# Reading a minibinder's interface with a GNAT acetyltransferase

The target is a GNAT family acetyltransferase from a Lachnospiraceae bacterium, possibly just one domain of it.

Target sequence: MIQTDMLHRPNLNYIKKERFTGSLNGLRYAIYKEVRDEEHTVLMACSYPEPFCFEKTPEEQKKYKEFEFSEEGLNEAINWLGSEE

Starting minibinder, 89 residues: SYYNMSPEEKLKILKIKIPESDLKIAAKKLGVPDAESLKEFLKELVDHYAATGEINYTSSYIKKIAEKAKSQKELMDILYIIKKVLANQ

The site combines strand residues of the target, such as T21, G22 and R28, with its E50–C53 loop and its helical Y14 and K56. The binder meets it mainly through helix 3, with help from helix 4.

Every structure and every change in binding here comes from a prediction, not an experiment. Each mutant is compared with the template, the best design so far. Target residues are labelled as such, and all others belong to the binder.

## 1. K10F and S37E

K10, in helix 1, has no steady target contact. S37, in helix 3, lies against target F52 and C53 and hydrogen-bonds to the latter's backbone.

Computed binding goes down, and no reliable pose emerges. Glutamate may be too long for the serine's place against the loop, though K10F could also be responsible.

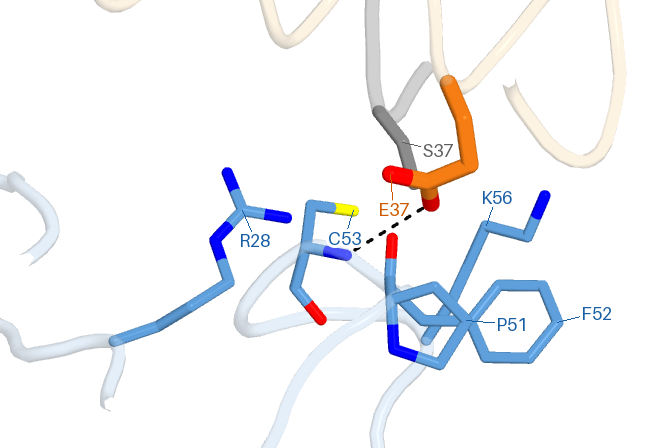
S37E near target P51, F52 and C53, with the old side chain gray, the new one orange and target residues blue. Each close-up shows one of several predicted models, with close polar atoms joined by dashes; the text counts only contacts that most of the models share.

## 2. Y3A

This edit trims a tyrosine in the N-terminal loop that makes no lasting contact with the target.

Computed binding falls, leaving the binder's placement uncertain. The contacts do not explain why.

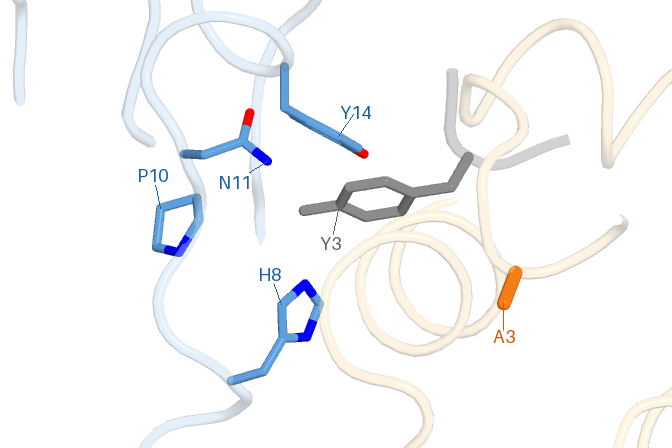
Y3A, overlaid on the earlier pose, with target H8, P10, N11 and Y14.

## 3. P7A, E36D, E40S and H48N

P7, in helix 1, is off the interface, and the others are in helix 3. E36 rests on target C53 and K56, near the like charge of target E55. E40 forms a salt bridge with target R28, hydrogen-bonds to target Y48 and the F54 backbone, and touches target T21 and C53. H48 only grazes target H8.

Computed binding goes up, and this mutant becomes the template.

The pose shifts. D36 forms a salt bridge with target K56, S40 hydrogen-bonds to target R28, and N48 to the target T21 backbone. A7 makes no steady contact. F41 now lies against target R28 and P51, and E44 bonds to target S23, while K43 loses its bond to target Y14. Shorter side chains may let helix 3 settle more favorably, but no single edit can be credited.

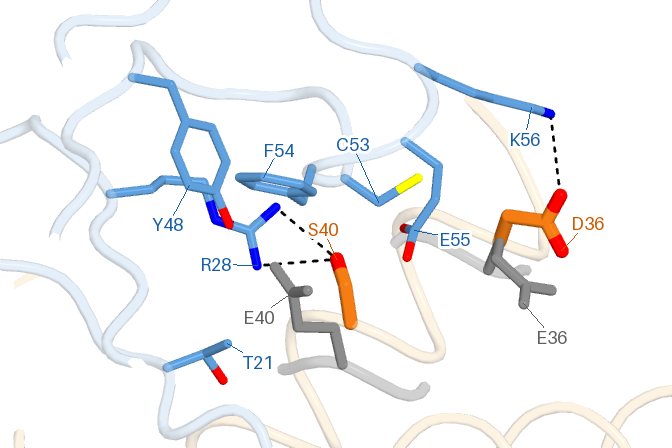
E40S and E36D with target T21, R28, C53, E55 and K56.

## 4. S6W, S40D, F41E and S59Q

S40 and F41 both engage target R28, with S40 also touching target C53 and F41 target P51. Of the two loop serines, S6 is off the interface and S59 brushes target S23 and E50.

Computed binding drops sharply, with no dependable pose. Acids might seem suited to an arginine, but F41E removes a broad packing surface and puts negative charge near target E50. That is one plausible cause among four edits.

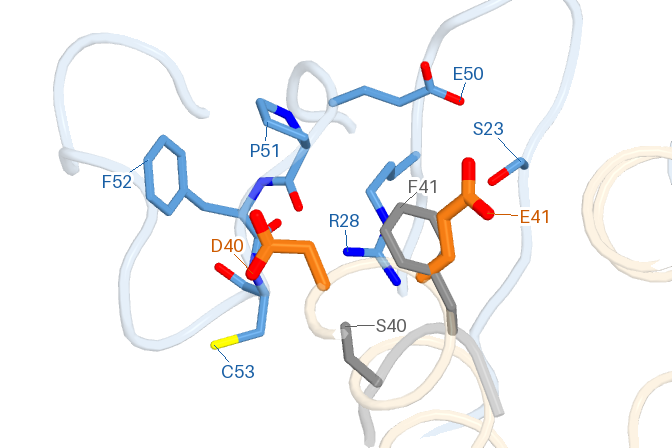
F41E and S40D, overlaid on the earlier pose, with target R28, E50, P51 and C53.

## 5. K39I and F41Y

Both positions are in helix 3. K39 has no steady target contact, while the F41 ring rests on target R28 and P51.

Computed binding rises, and both edits enter the template.

Y41 keeps the ring's contacts, and I39 gains none. Elsewhere, Y3 now lies against target R19, F54 and E55, and T58 loses a bond to the target S23 backbone. Tyrosine probably suits this partly polar patch, although its effect cannot be separated from that of K39I.

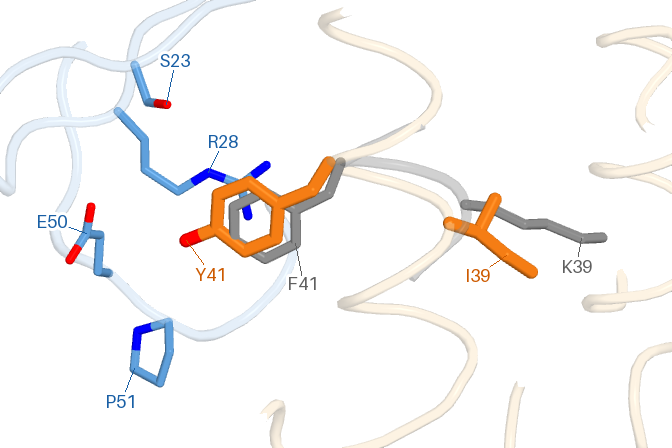
F41Y and K39I with target S23, R28, E50 and P51.

## 6. S40G, D47E, E54W and Y61V

S40 bonds to target R28. D47, in helix 3, hydrogen-bonds to target Y14 and T21 and rests on target Y14 and F20. Loop residue E54 skims target H8, and Y61, in helix 4, covers target E50 and P51.

There is a large fall in computed binding, and the pose becomes uncertain. Losing a hydroxyl, lengthening a well-placed acid and removing a ring could each contribute.

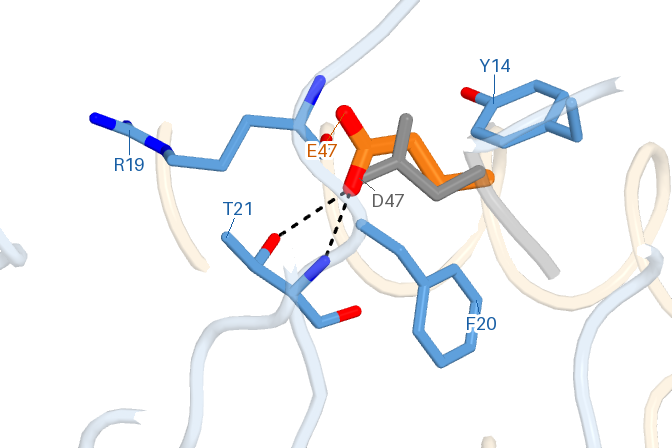
D47E with target Y14, R19, F20 and T21.

## 7. Y3E and S60L

Y3 touches target R19, F54 and E55 in this template. S60, in helix 4, has only a glancing contact with target S23.

Computed binding goes far down, without a credible pose. Glutamate could be repelled by target E55, but alanine also fared poorly here, so loss of the ring is the simpler inference. S60L may share the blame.

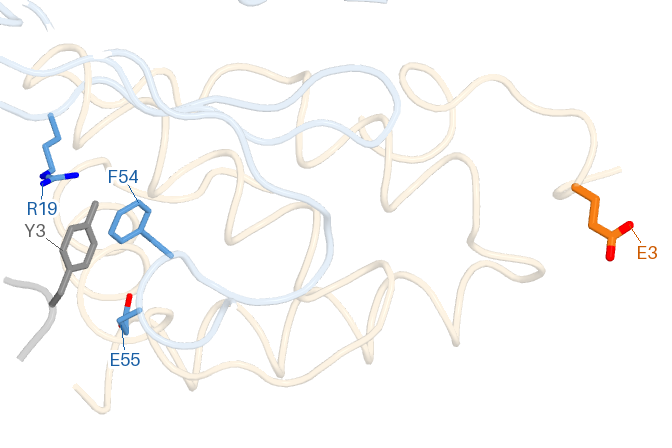
Y3E, overlaid on the earlier pose, with target R19, F54 and E55.

## 8. Q72N

This edit shortens a loop amide that has no steady target contact.

Computed binding goes up, so N72 joins the template.

N72 is also off the interface. K43 gains a salt bridge with target E18 and T58 regains its bond to target S23, but D47 approaches the like charge of target E18. Y3 leaves target F54 and E55, and K10 loses a salt bridge to the latter. Any effect is presumably indirect, and these mixed changes do not explain it.

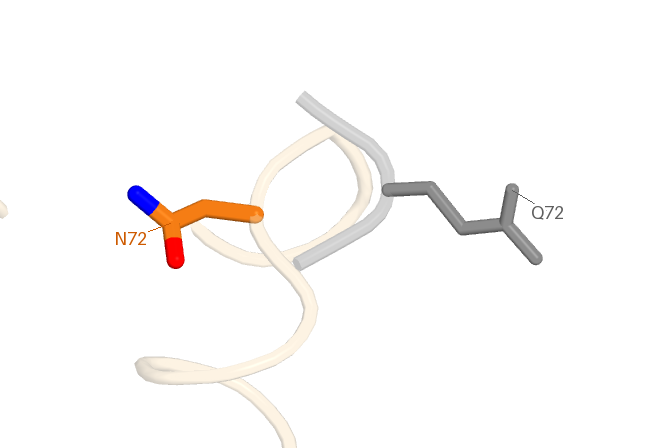
Q72N, with the old binder overlaid on the new pose and no target residue near enough to draw.

## 9. D34Q and A50Y

D34, in the loop before helix 3, forms a salt bridge with target K56. A50, in that helix, sits against target Y14.

Computed binding declines steeply, and the binder has no trustworthy placement. Glutamine gives up the charge pairing, while tyrosine may be too bulky for the alanine's spot. Either could account for the result.

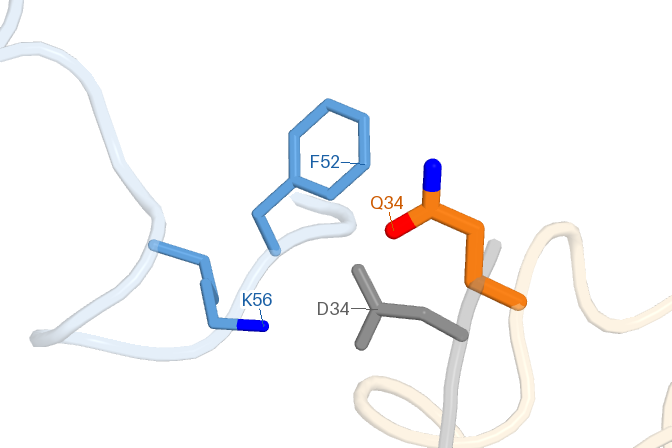
D34Q with target F52 and K56.

## 10. E44D, A50V, Y57Q and Y61R

E44, in helix 3, lies across target T21 and G22, bonds to target S23 and forms a salt bridge with target R28. A50 touches target Y14, Y61 covers target E50 and P51, and loop residue Y57 has no steady contact.

Computed binding goes down by a wide margin.

D44 keeps the salt bridge and adds hydrogen bonds, V50 still touches target Y14, and Q57 reaches target H8. However, R61 has no steady partner, Y41 comes off target P51, and D34 no longer rests on target K56. Lost aromatic packing on the proline is a likely cost that extra polar contacts do not repay.

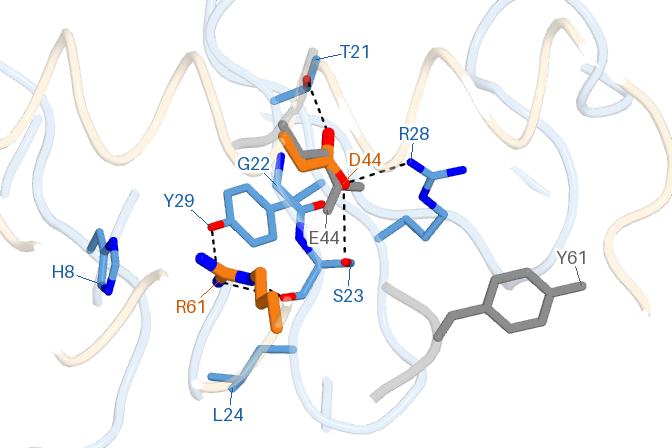
E44D and Y61R with target T21, G22, S23 and R28.

## 11. I16K, I18V, K24E and K64A

I16 is in helix 1, I18 in the following loop, K24 in helix 2 and K64 in helix 4. None touches the target steadily.

Computed binding climbs, and all four edits pass into the template.

The new residues also stay off the interface. S37 gains a bond to the target P51 backbone, E44 gains one to the target S23 backbone, and Y41 reaches target E50. Target E18 loses both its salt bridge with K43 and its unfavorable neighbor D47. The edits may adjust how the binder presents helix 3, though their separate roles are unknown.

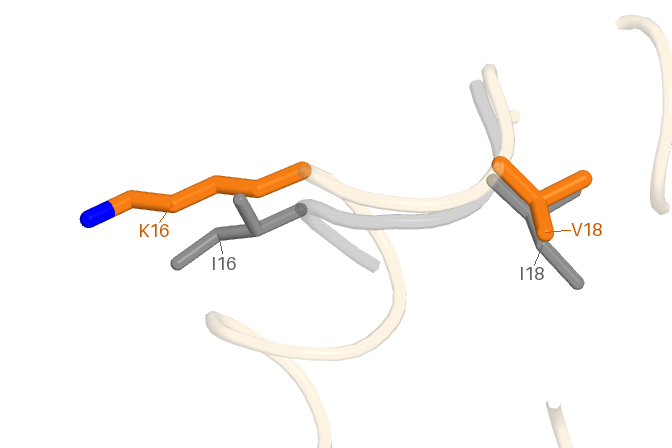
I16K and I18V, with no target residue near enough to draw.

## 12. Y41K and A51E

Y41 rests on target R28, E50 and P51 and hydrogen-bonds to target E50. A51, late in helix 3, nestles among target P10, Y14 and F20 while its backbone bonds to target N11.

A heavy loss of computed binding follows, with no reliable pose. Like glutamate earlier, lysine at 41 cannot supply a ring. A51E also brings a long, charged side chain into what looks like a snug, largely nonpolar pocket.

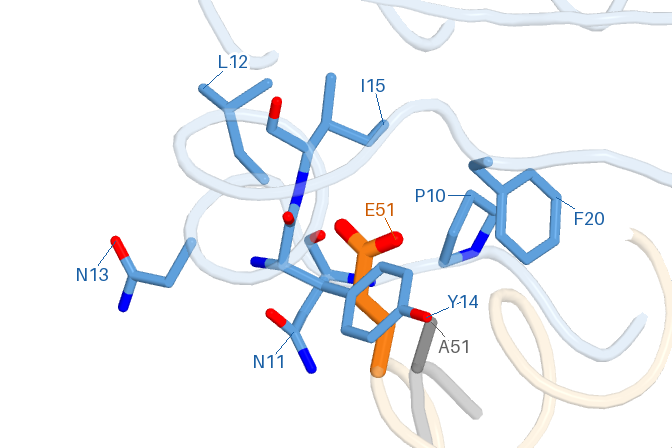
A51E, overlaid on the earlier pose, with target P10, N11, Y14 and F20.

## 13. K43I, E44Q, E54I and N56S

K43, in helix 3, bonds to the target R19 backbone, and E44 engages target T21, G22, S23 and R28. In the following loop, E54 touches target H8 and N56 has no steady contact.

Computed binding falls a long way, and the pose is unresolved. Glutamine cannot form the salt bridge with target R28, and isoleucine cannot replace the lysine's side-chain hydrogen bond. Both losses may matter.

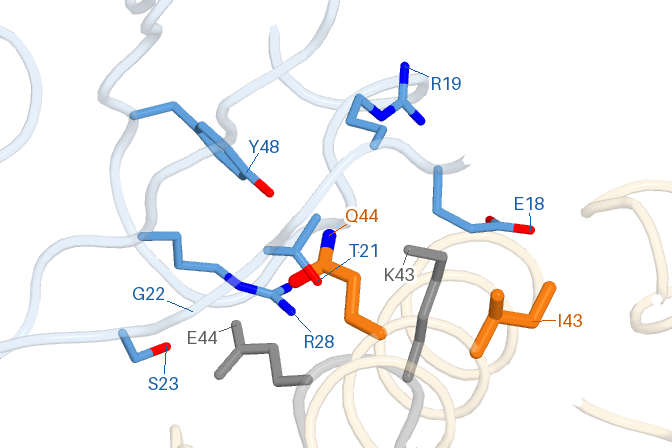
E44Q and K43I, overlaid on the earlier pose, with target R19, T21, S23 and R28.

## 14. S37L, D47T, N48L and Y61V

S37 bonds to the backbone of target P51 and C53. D47 bonds to target Y14 and T21, while N48 bonds to the target T21 backbone and touches target F20. Y61 covers target E50 and P51.

Computed binding is much lower, with no convincing placement. Backbone groups need polar partners when buried, and leucine side chains cannot provide them. The changes at 47 and 61 may add to the loss.

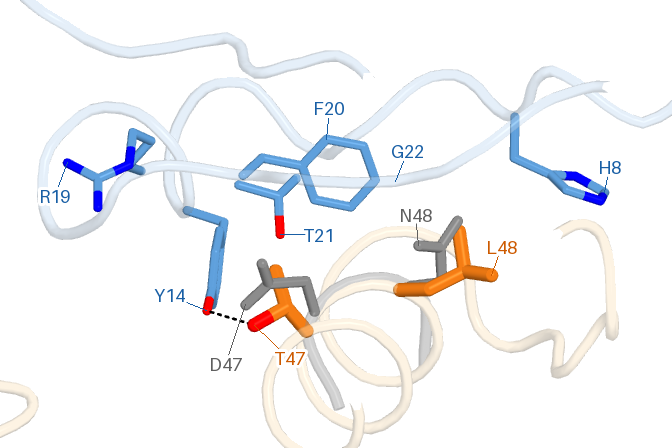
D47T and N48L with target Y14, F20, T21 and G22.

## 15. E44Q, E54L, N56M and Q89I

E44 pairs with target R28 and bonds to target S23, and E54 touches target H8. N56 and the C-terminal Q89 lack steady contacts.

Computed binding plunges, and no dependable pose remains. This again suggests that position 44 needs its charge, but both E44Q mutants also alter 54 and 56, so the cause is not isolated.

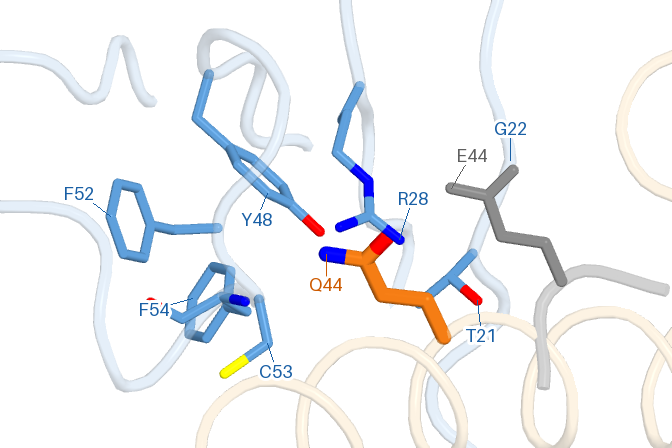
E44Q, overlaid on the earlier pose, with target T21, G22 and R28.

## 16. S40V and Q89N

S40 hydrogen-bonds to target R28 through both side chain and backbone and sits against target C53. Q89 is off the interface.

Computed binding goes down sharply, leaving the pose in doubt. S40V is the likelier cause, since valine lacks the hydroxyl and adds a branch. Mutants with glycine or aspartate here also did badly, suggesting that neither small size nor polarity alone is enough.

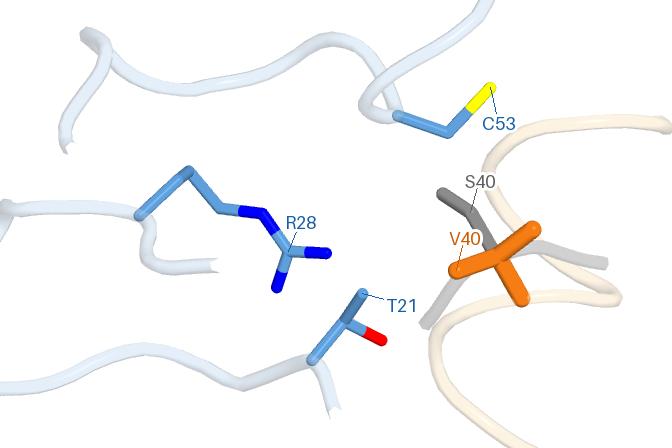
S40V with target T21, R28 and C53.

## 17. S59L

S59, in the loop before helix 4, hydrogen-bonds to target E50.

Computed binding goes down.

L59 finds no steady partner. Y41 also loses its hold on target E50, and S37 its bond to target P51, although D34 now rests on target K56 and N56 on target H8. The serine probably helps organize the contacts around this target loop.

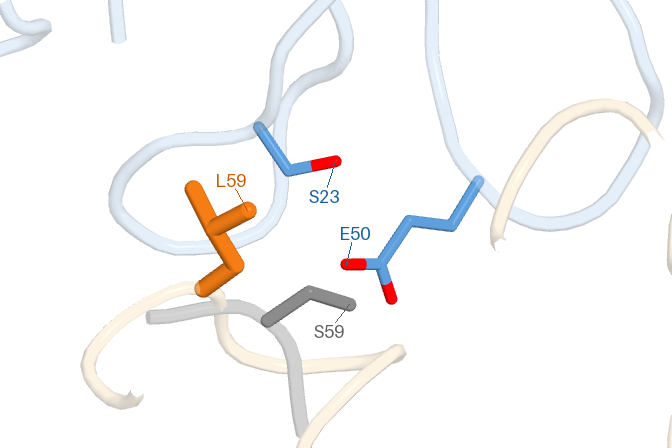
S59L with target S23 and E50.

## What this target wants from a binder

The best design is mutant 11, whose computed binding is far above that of the start. It carries P7A, I16K, I18V, K24E, E36D, K39I, E40S, F41Y, H48N, K64A and Q72N.

Its sequence: SYYNMSAEEKLKILKKKVPESDLEIAAKKLGVPDADSLISYLKELVDNYAATGEINYTSSYIKAIAEKAKSNKELMDILYIIKKVLANQ

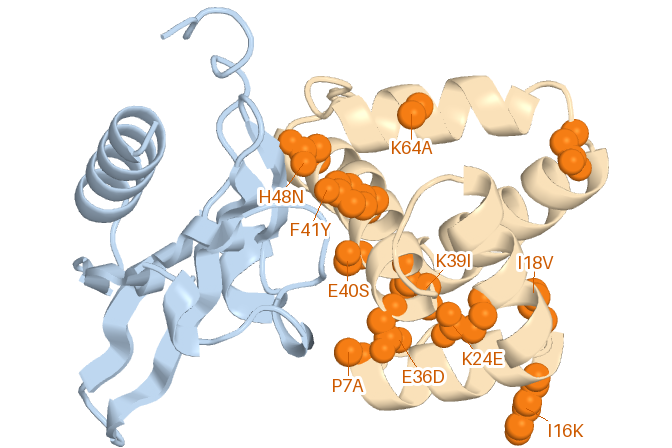
The final complex, with the target pale blue, the binder pale orange and side chains that differ from the start as orange spheres.

The predictions favor an interface carried by helix 3 and its neighbors, although most evidence comes from combined edits. They favor acids at 34 and 36 for target K56, and at 44 for target R28. Short polar side chains supply hydrogen bonds: S37 to the target's loop backbone, S40 to target R28, D47 and N48 around target T21, and S59 to target E50. K43 reaches the target R19 backbone.

For packing, the predictions favor aromatic rings at 41 and 61 over target P51, and alanines at 50 and 51 beside target Y14. They also favor keeping Y3, for reasons the final contacts do not show.

The changes to avoid, on this computed evidence, are greasy replacements for the hydrogen-bonding residues, neutralizing the paired acids, removing the rings and crowding the alanine sites. Edits away from the interface can raise predicted binding too, but the contacts offer little guidance in choosing them.